Researcher: Our target is a MORN repeat protein from Pasteurellaceae, possibly a single domain of it: MKKLVFLTTALLSLFCYSAFAEIINFPDGSVYDGEIKDGKRHGQGKFTFSDGEVYIGQYDNDQRTQGTLTFPSGDSYQGTFKNGVIAGSGLYSYKDGSKYSGEYNAGKRHGKGEYIFPDGKVYSGYFDNNEFSGQGKLTDKTGKVLYEGKWKNSEPEVK

The starting design is a 71-residue minibinder: MKLSKRYYVMLEPEQDAKGRKYIQAFVFDKKTGKLVKAPPIKLSDGIDPNFLTDEEIIEIKKKAIEKVLKQ

Computed backbone of the complex, before any changes:
């Protein structure tokens, strides 16, 4: 810990008008490069996991709060984190070209949001545990309404 | 690259039928993009799946890859 602070103190003189950056190498090969306060990741930082997952964004006492998470799959997430987990709101971009923009709870699509299919269809409405649930509207890529009403388990609740 | 040159891991918080929280891991082959194994990872006492540090994520990914390597 003290050596890392000493090393980053020398680097701080090169970035006098920005927050200082410190490099922390983890035993597994993961790397943190970013701001430190009171021995904890705090402020702007980049965490590269040894498997290739990358977080770039804000930290509060070692917890990710808001930023961009990229996966080796090609998926990415840009948005908020609560207690280090994808939560609140953001944009998740899937490898297949689909996207979700909306609310999250404990890493799952939840609450109000929009899901854009690879072919350009859009579901706009409510989600529960990753599924279309409750009131929602499906439109084609031109905006024509295909179905509007209640949903359960990502299926129209046709009565 | 200590975790693996070959695999990457995605994690989801979950809970079992008794309400006990755990992490569902998904281990993928980097070259093919194919799912290799989806082991559930039991958390140590005091670790909240809704409150994970980067260090805890490292350990969970390591455990998931170990289940693949053991076959």
């Amino acid at each position: 810990m003290k050596k890392l602070v000493f090393l980053t103190t020398a680097l701080l003189s090169l970035f006098c008008y920005s927050a200082f950056a410190e490099i922390i190498n983890f035993p597994d090969g993961s790397v943190y490069d970013g701001e430190i306060k009171d021995g904890k990741r705090h402020g702007q930082g980049k965490f590269t996991f040894s498997d290739g997952e990358v977080y770039i964004g804000q930290y509060d006492n070692d917890q990710r709060t808001q930023g961009t998470l990229t996966f080796p799959s090609g998926d990415s997430y840009q948005g908020t984190f609560k207690n280090g987990v994808i939560a609140g709101s953001g944009l998740y971009s899937y490898k297949d070209g689909s996207k979700y923009s909306g609310e999250y709870n404990a890493g799952k699509r939840h609450g109000k949001g929009e899901y854009i299919f690879p072919d350009g269809k859009v579901y706009s409405g409510y989600f529960d545990n990753n599924e279309f649930s409750g009131q929602g509207k499906l439109t084609d890529k031109t905006g024509k309404v295909l179905y509007e009403g209640k949903w359960k388990n990502s299926e129209p609740e046709v009565k | 690259m200590k975790l693996s040159k070959r695999y990457y891991v995605m994690l989801e918080p979950e809970q079992d039928a008794k309400g006990r929280k755990y992490i569902q891991a998904f281990v993928f082959d980097k070259k093919t993009g194919k799912l290799v194994k989806a082991p559930p990872i039991k958390l140590s006492d005091g670790i909240d799946p809704n409150f994970l540090t980067d260090e805890e994520i490292i350990e969970i990914k390591k455990k998931a890859i170990e289940k693949v390597l053991k076959q």

How does it sit?

Modeller: The binder's first helix lies against the target's Phe26, Phe47 and Phe49, while its first strand runs past the target's Asp51, Phe71 and Lys108. Every structure and outcome here is a computed prediction, with no binding measured.

Researcher: Take this as the template, the best design so far. Are valine 9 to lysine and aspartate 54 to valine, together, likely to harm binding?

Modeller: Yes, likely harmful. In the template, strand residue Val9 hydrogen-bonds through its backbone to the target's Asp51. Helix residue Asp54 forms a salt bridge with the target's Arg41 and a hydrogen bond with its Tyr59, which valine cannot do. The new design has no reliable placement, and neither substitution can be singled out.

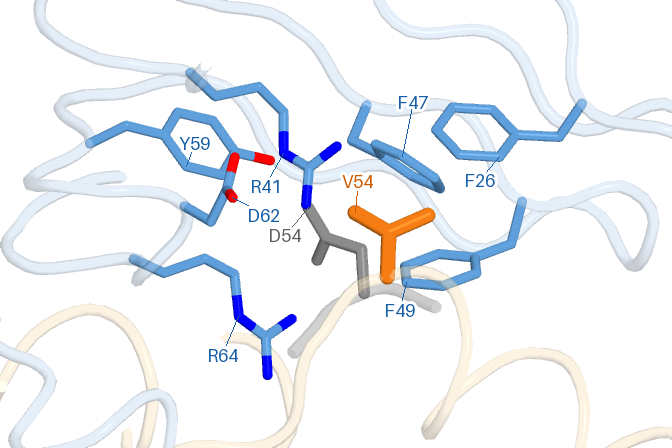
Aspartate 54 to valine, overlaid on the earlier pose, with the old side chain gray, the new orange, and target residues including Arg41 and Tyr59 blue. These views use one predicted model apiece and draw its polar contacts as dashes; the description keeps to bonds found in a majority of the models.

Researcher: Would aspartate 54 to glutamate be a gain or a loss?

Modeller: A predicted loss, with the docking left uncertain. The charge is preserved, so perhaps the longer side chain fits poorly between the target's Arg41, Tyr59, Phe47 and Phe49.

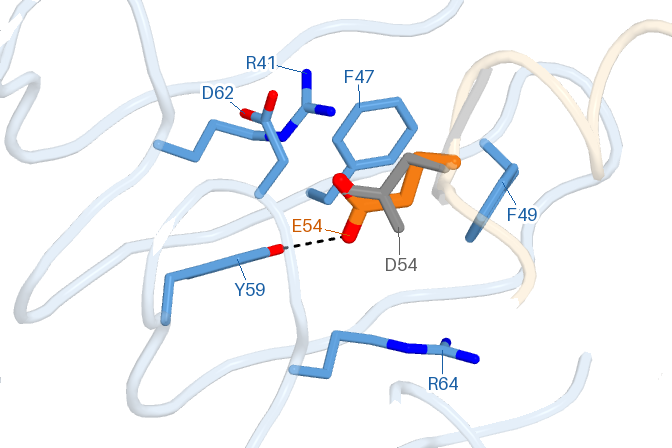
Aspartate 54 to glutamate near the target's Arg41 and Tyr59.

Researcher: Does binding rise after asparagine 50 to leucine?

Modeller: No, it is predicted to fall. This binder loop residue only grazes the target's Asn83, which hardly explains why the design no longer docks convincingly.

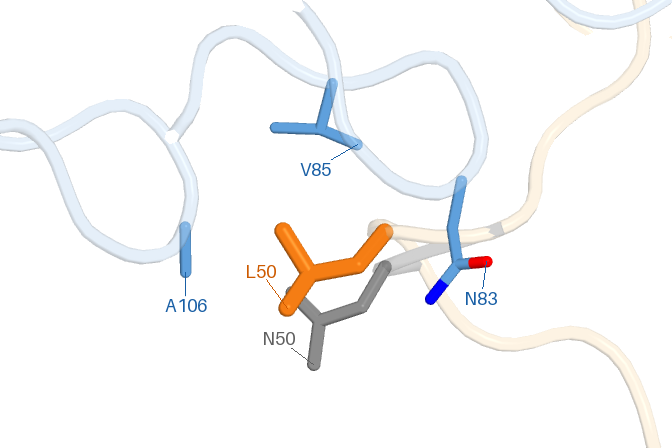
Asparagine 50 to leucine, overlaid on the earlier pose near the target's Asn83, Val85 and Ala106.

Researcher: Do proline 13 to leucine and aspartate 54 to threonine strengthen or weaken the complex?

Modeller: They weaken it in the model, leaving no dependable pose. The binder's strand residue Pro13 rests against the target's Val85, and leucine would loosen the backbone there. Threonine lacks the charge to pair with the target's Arg41. Either could matter.

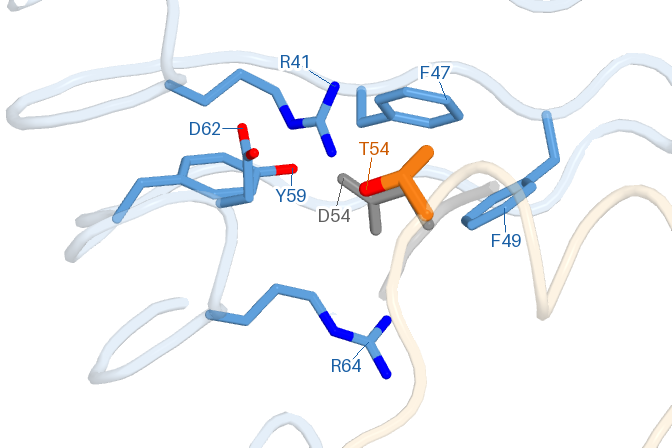
Aspartate 54 to threonine, overlaid on the earlier pose near the target's Arg41 and Tyr59.

Researcher: True or false: valine 9 to histidine makes a weaker binder.

Modeller: True, as predicted, and its placement is unclear. Histidine could make the same backbone bond to the target's Asp51, so the cause may instead be valine's greater preference for strands.

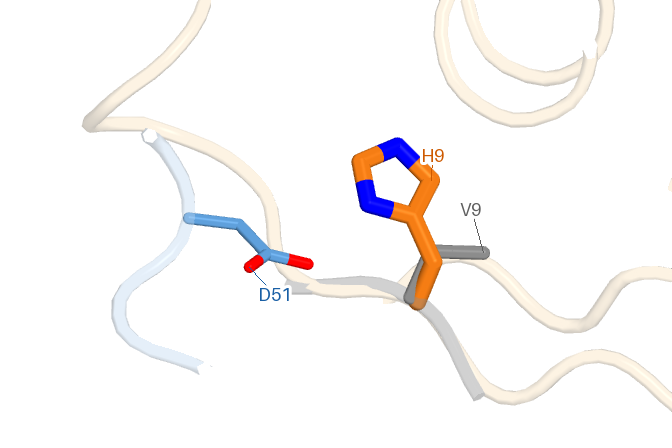
Valine 9 to histidine beside the target's Asp51.

Researcher: Is leucine 3 to isoleucine likely to be harmful?

Modeller: Yes, likely harmful. The binder's Leu3, in its opening loop, leans on the target's Ser50. Isoleucine is similarly hydrophobic, so the contacts offer little reason for the pose becoming unreliable.

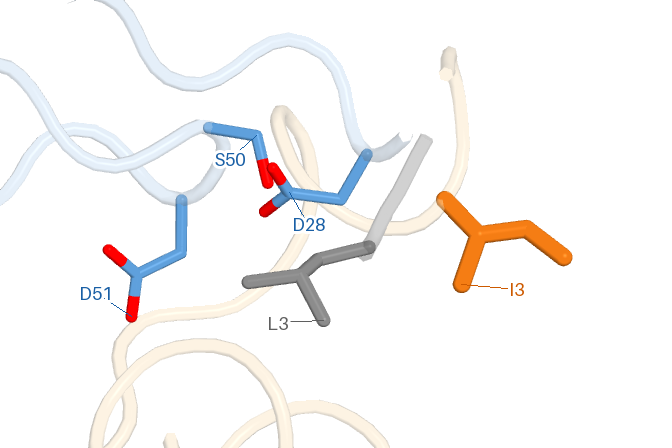
Leucine 3 to isoleucine, overlaid on the earlier pose near the target's Ser50.

Researcher: Would aspartate 54 to asparagine be a gain or a loss?

Modeller: A computed loss, without a trustworthy pose. Asparagine keeps roughly the shape but drops the charge, suggesting that the salt bridge to the target's Arg41 matters.

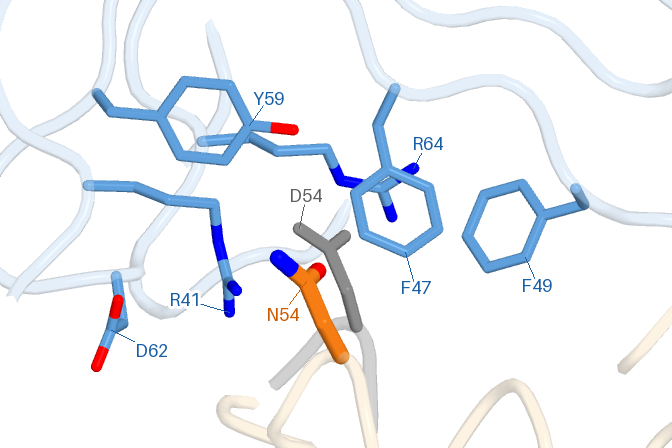
Aspartate 54 to asparagine, overlaid on the earlier pose near the target's Arg41 and Tyr59.

Researcher: Does binding rise after lysine 2 to asparagine with phenylalanine 51 to methionine?

Modeller: No, it is expected to fall. Both are binder loop residues, Lys2 touching the target's Asp28 and Phe51 its Gln63. The design gives up a positive charge and an aromatic ring, and its docking is unresolved, so their effects cannot be separated.

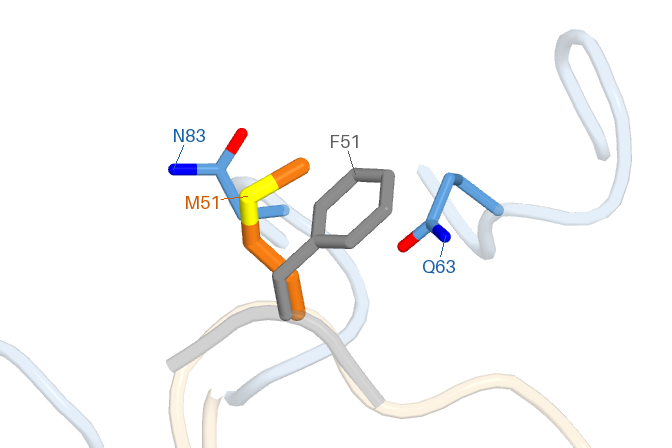
Phenylalanine 51 to methionine near the target's Gln63 and Asn83.

Researcher: Does lysine 2 to glutamate strengthen or weaken the complex?

Modeller: It is predicted to weaken it. Glutamate could repel the target's Asp28 where lysine complements it, though no clear pose emerges to show this.

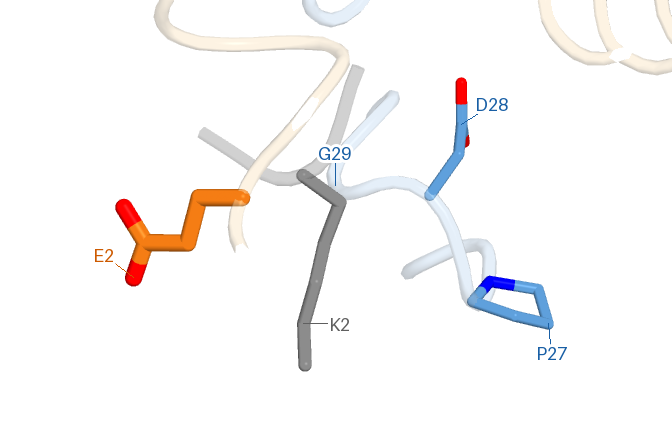
Lysine 2 to glutamate near the target's Asp28.

Researcher: True or false: tyrosine 7 to methionine makes a weaker binder.

Modeller: True, in the model. The binder's Tyr7, on the first strand, scarcely reaches the target's Asp51, yet the docking becomes doubtful. Such sensitivity at the edge suggests the template's pose is itself fragile.

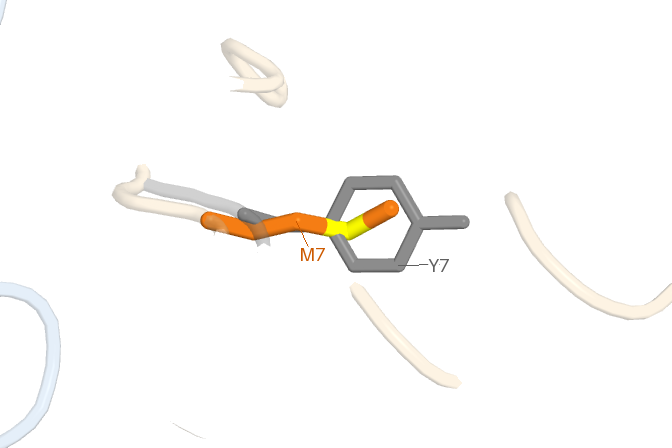
Tyrosine 7 to methionine, overlaid on the earlier pose, with no target residue near enough to draw.

Researcher: Is isoleucine 58 to aspartate likely to be harmful?

Modeller: Yes, likely harmful, and no credible pose remains. The binder's Ile58 reaches from the helix to the target's Phe26, Phe47, Phe49 and Asp28. Aspartate would probably bury a charge among aromatic rings, beside another acid.

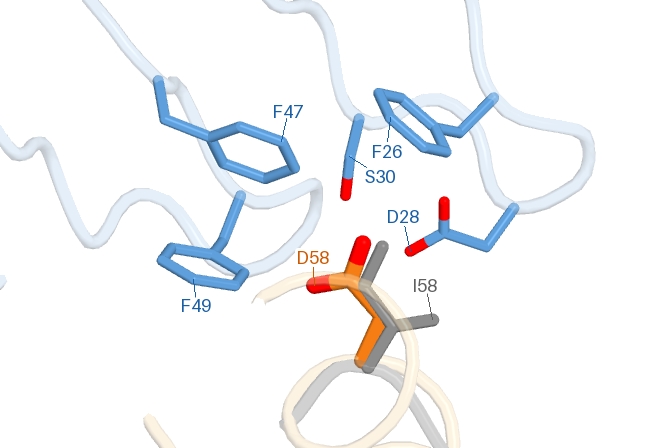
Isoleucine 58 to aspartate, overlaid on the earlier pose near the target's Phe26, Asp28, Phe47 and Phe49.

Researcher: Would methionine 10 to arginine with phenylalanine 51 to arginine be a gain or a loss?

Modeller: A large predicted gain. On the binder's strand, Arg10 keeps methionine's contact with the target's Phe71 and adds a salt bridge to its Asp75 and a hydrogen bond to its Tyr92. The binder's Arg51 only brushes the target's Gln63, where phenylalanine sat snugly. The binder's Ser4 and Lys61 also gain contact with the target's Ser50 and Phe49, respectively. The new bonds suggest Arg10 contributes, but the gain belongs to the pair, and both enter the template.

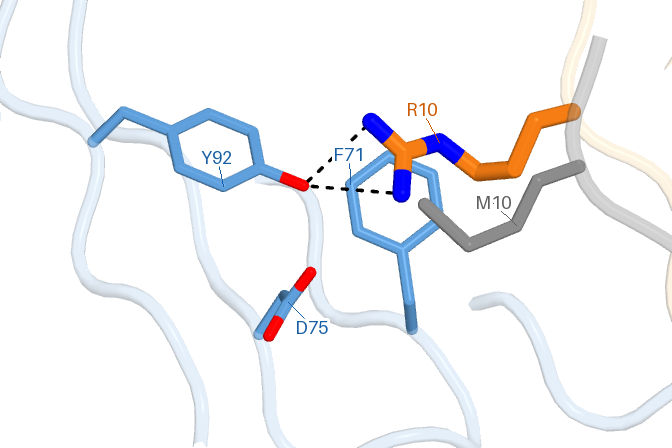
Methionine 10 to arginine with the target's Phe71, Asp75 and Tyr92.

Researcher: Does binding rise after arginine 10 to glutamate?

Modeller: No, the prediction falls. Glutamate still touches the target's Phe71, but loses the bonds to its Asp75 and Tyr92 and brings a like charge close to that aspartate. A new backbone hydrogen bond from the binder's Arg51 to the target's Gln63 does not make up for it. This supports a positive charge at position 10, and arginine stays.

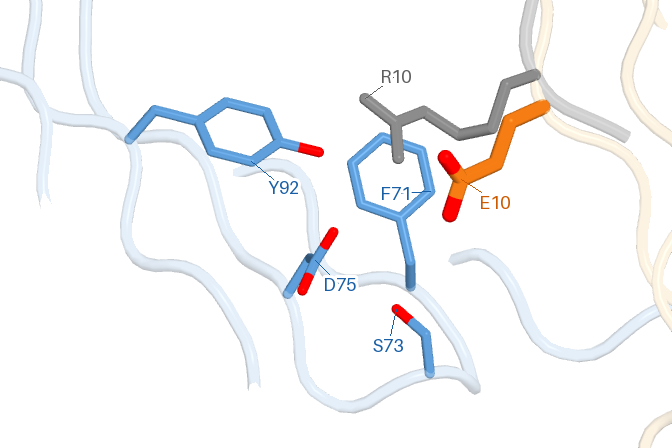
Arginine 10 to glutamate with the target's Phe71, Asp75 and Tyr92.

Researcher: Does aspartate 54 to tyrosine strengthen or weaken the complex?

Modeller: It weakens it greatly in the prediction, and the docking turns uncertain. Despite the aromatic neighbours, a bulky neutral ring probably cannot replace a compact acid bonded to the target's Arg41 and Tyr59.

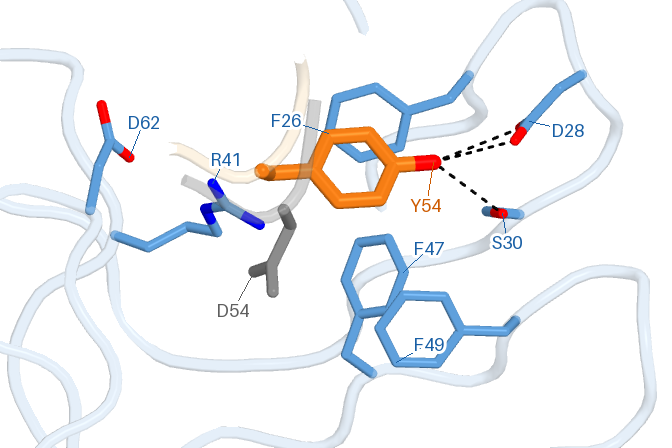
Aspartate 54 to tyrosine near the target's Arg41, Phe47 and Phe49.

Researcher: True or false: lysine 30 to arginine makes a weaker binder.

Modeller: False; predicted binding barely shifts. Either residue in this binder loop hydrogen-bonds to the backbone of the target's Asp51, which may explain the tie. Arginine nestles less closely against that residue, and the binder's Lys61 loses touch with the target's Phe49. The template keeps lysine.

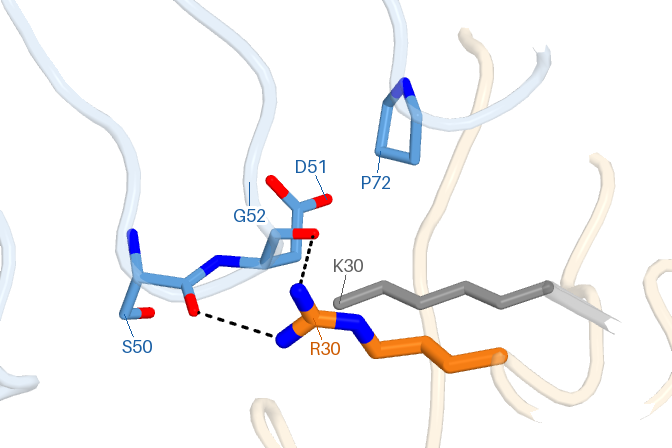
Lysine 30 to arginine beside the target's Asp51.

Researcher: Is asparagine 50 to leucine likely to be harmful on the present template?

Modeller: No, likely beneficial, and it is kept. Asparagine only skims the target's Gln63 and Asn83, whereas leucine makes a hydrophobic contact with its Ala106. Meanwhile the binder's Pro13 loses contact with the target's Val85 and Ala106, and the binder's Lys61 with the target's Phe49. The same substitution lowered predicted binding in the starting design, so its benefit appears to depend on one or both new arginines, perhaps because they settle the pose.

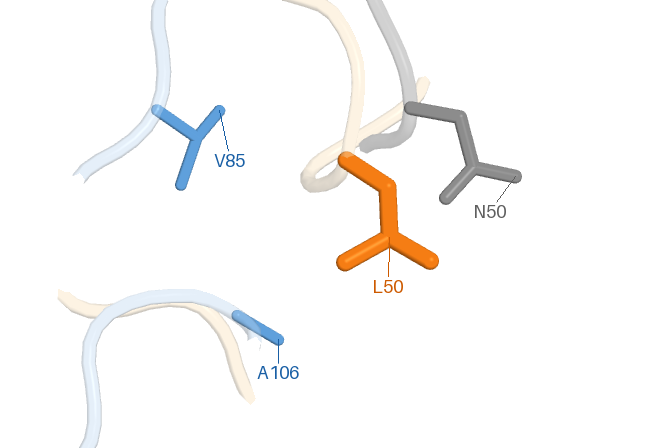
Asparagine 50 to leucine near the target's Val85 and Ala106, with the old binder overlaid on the new pose.

Researcher: Which design is best overall?

Modeller: The one carrying Arg10, Leu50 and Arg51, with a confidently modelled interface and far better predicted binding than the start: MKLSKRYYVRLEPEQDAKGRKYIQAFVFDKKTGKLVKAPPIKLSDGIDPLRLTDEEIIEIKKKAIEKVLKQ

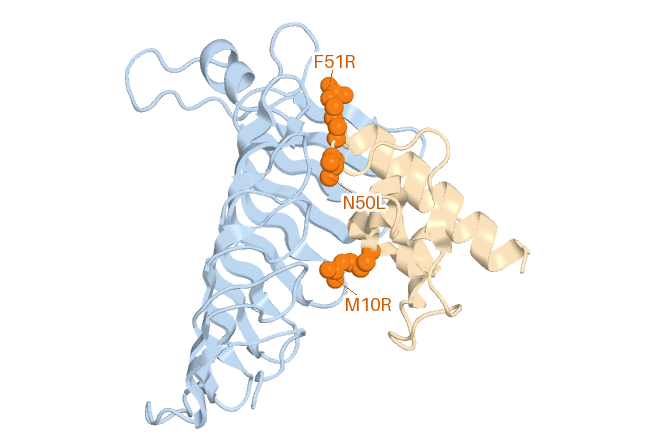
The final complex, with the target pale blue, the binder pale orange, and side chains that differ from the start as orange spheres.

Researcher: What does this target want from a binder?

Modeller: On the helix, the predictions favor aspartate at 54, bonded to the target's Arg41 and Tyr59, and hydrophobic isoleucine at 58 against the target's phenylalanines. On the strand, they favor valine at 9 and arginine at 10, which spans the target's Phe71, Asp75 and Tyr92. With Arg10 and Arg51 present, leucine suits position 50, and either lysine or arginine serves at 30.

The binder's Glu14, Glu55 and Lys61 also form salt bridges, and its Leu52 pairs backbones with the target's Asn83, though these positions are untested. The predictions argue against acids at binder positions 2, 10 and 58, and against lengthening or neutralizing the side chain at 54.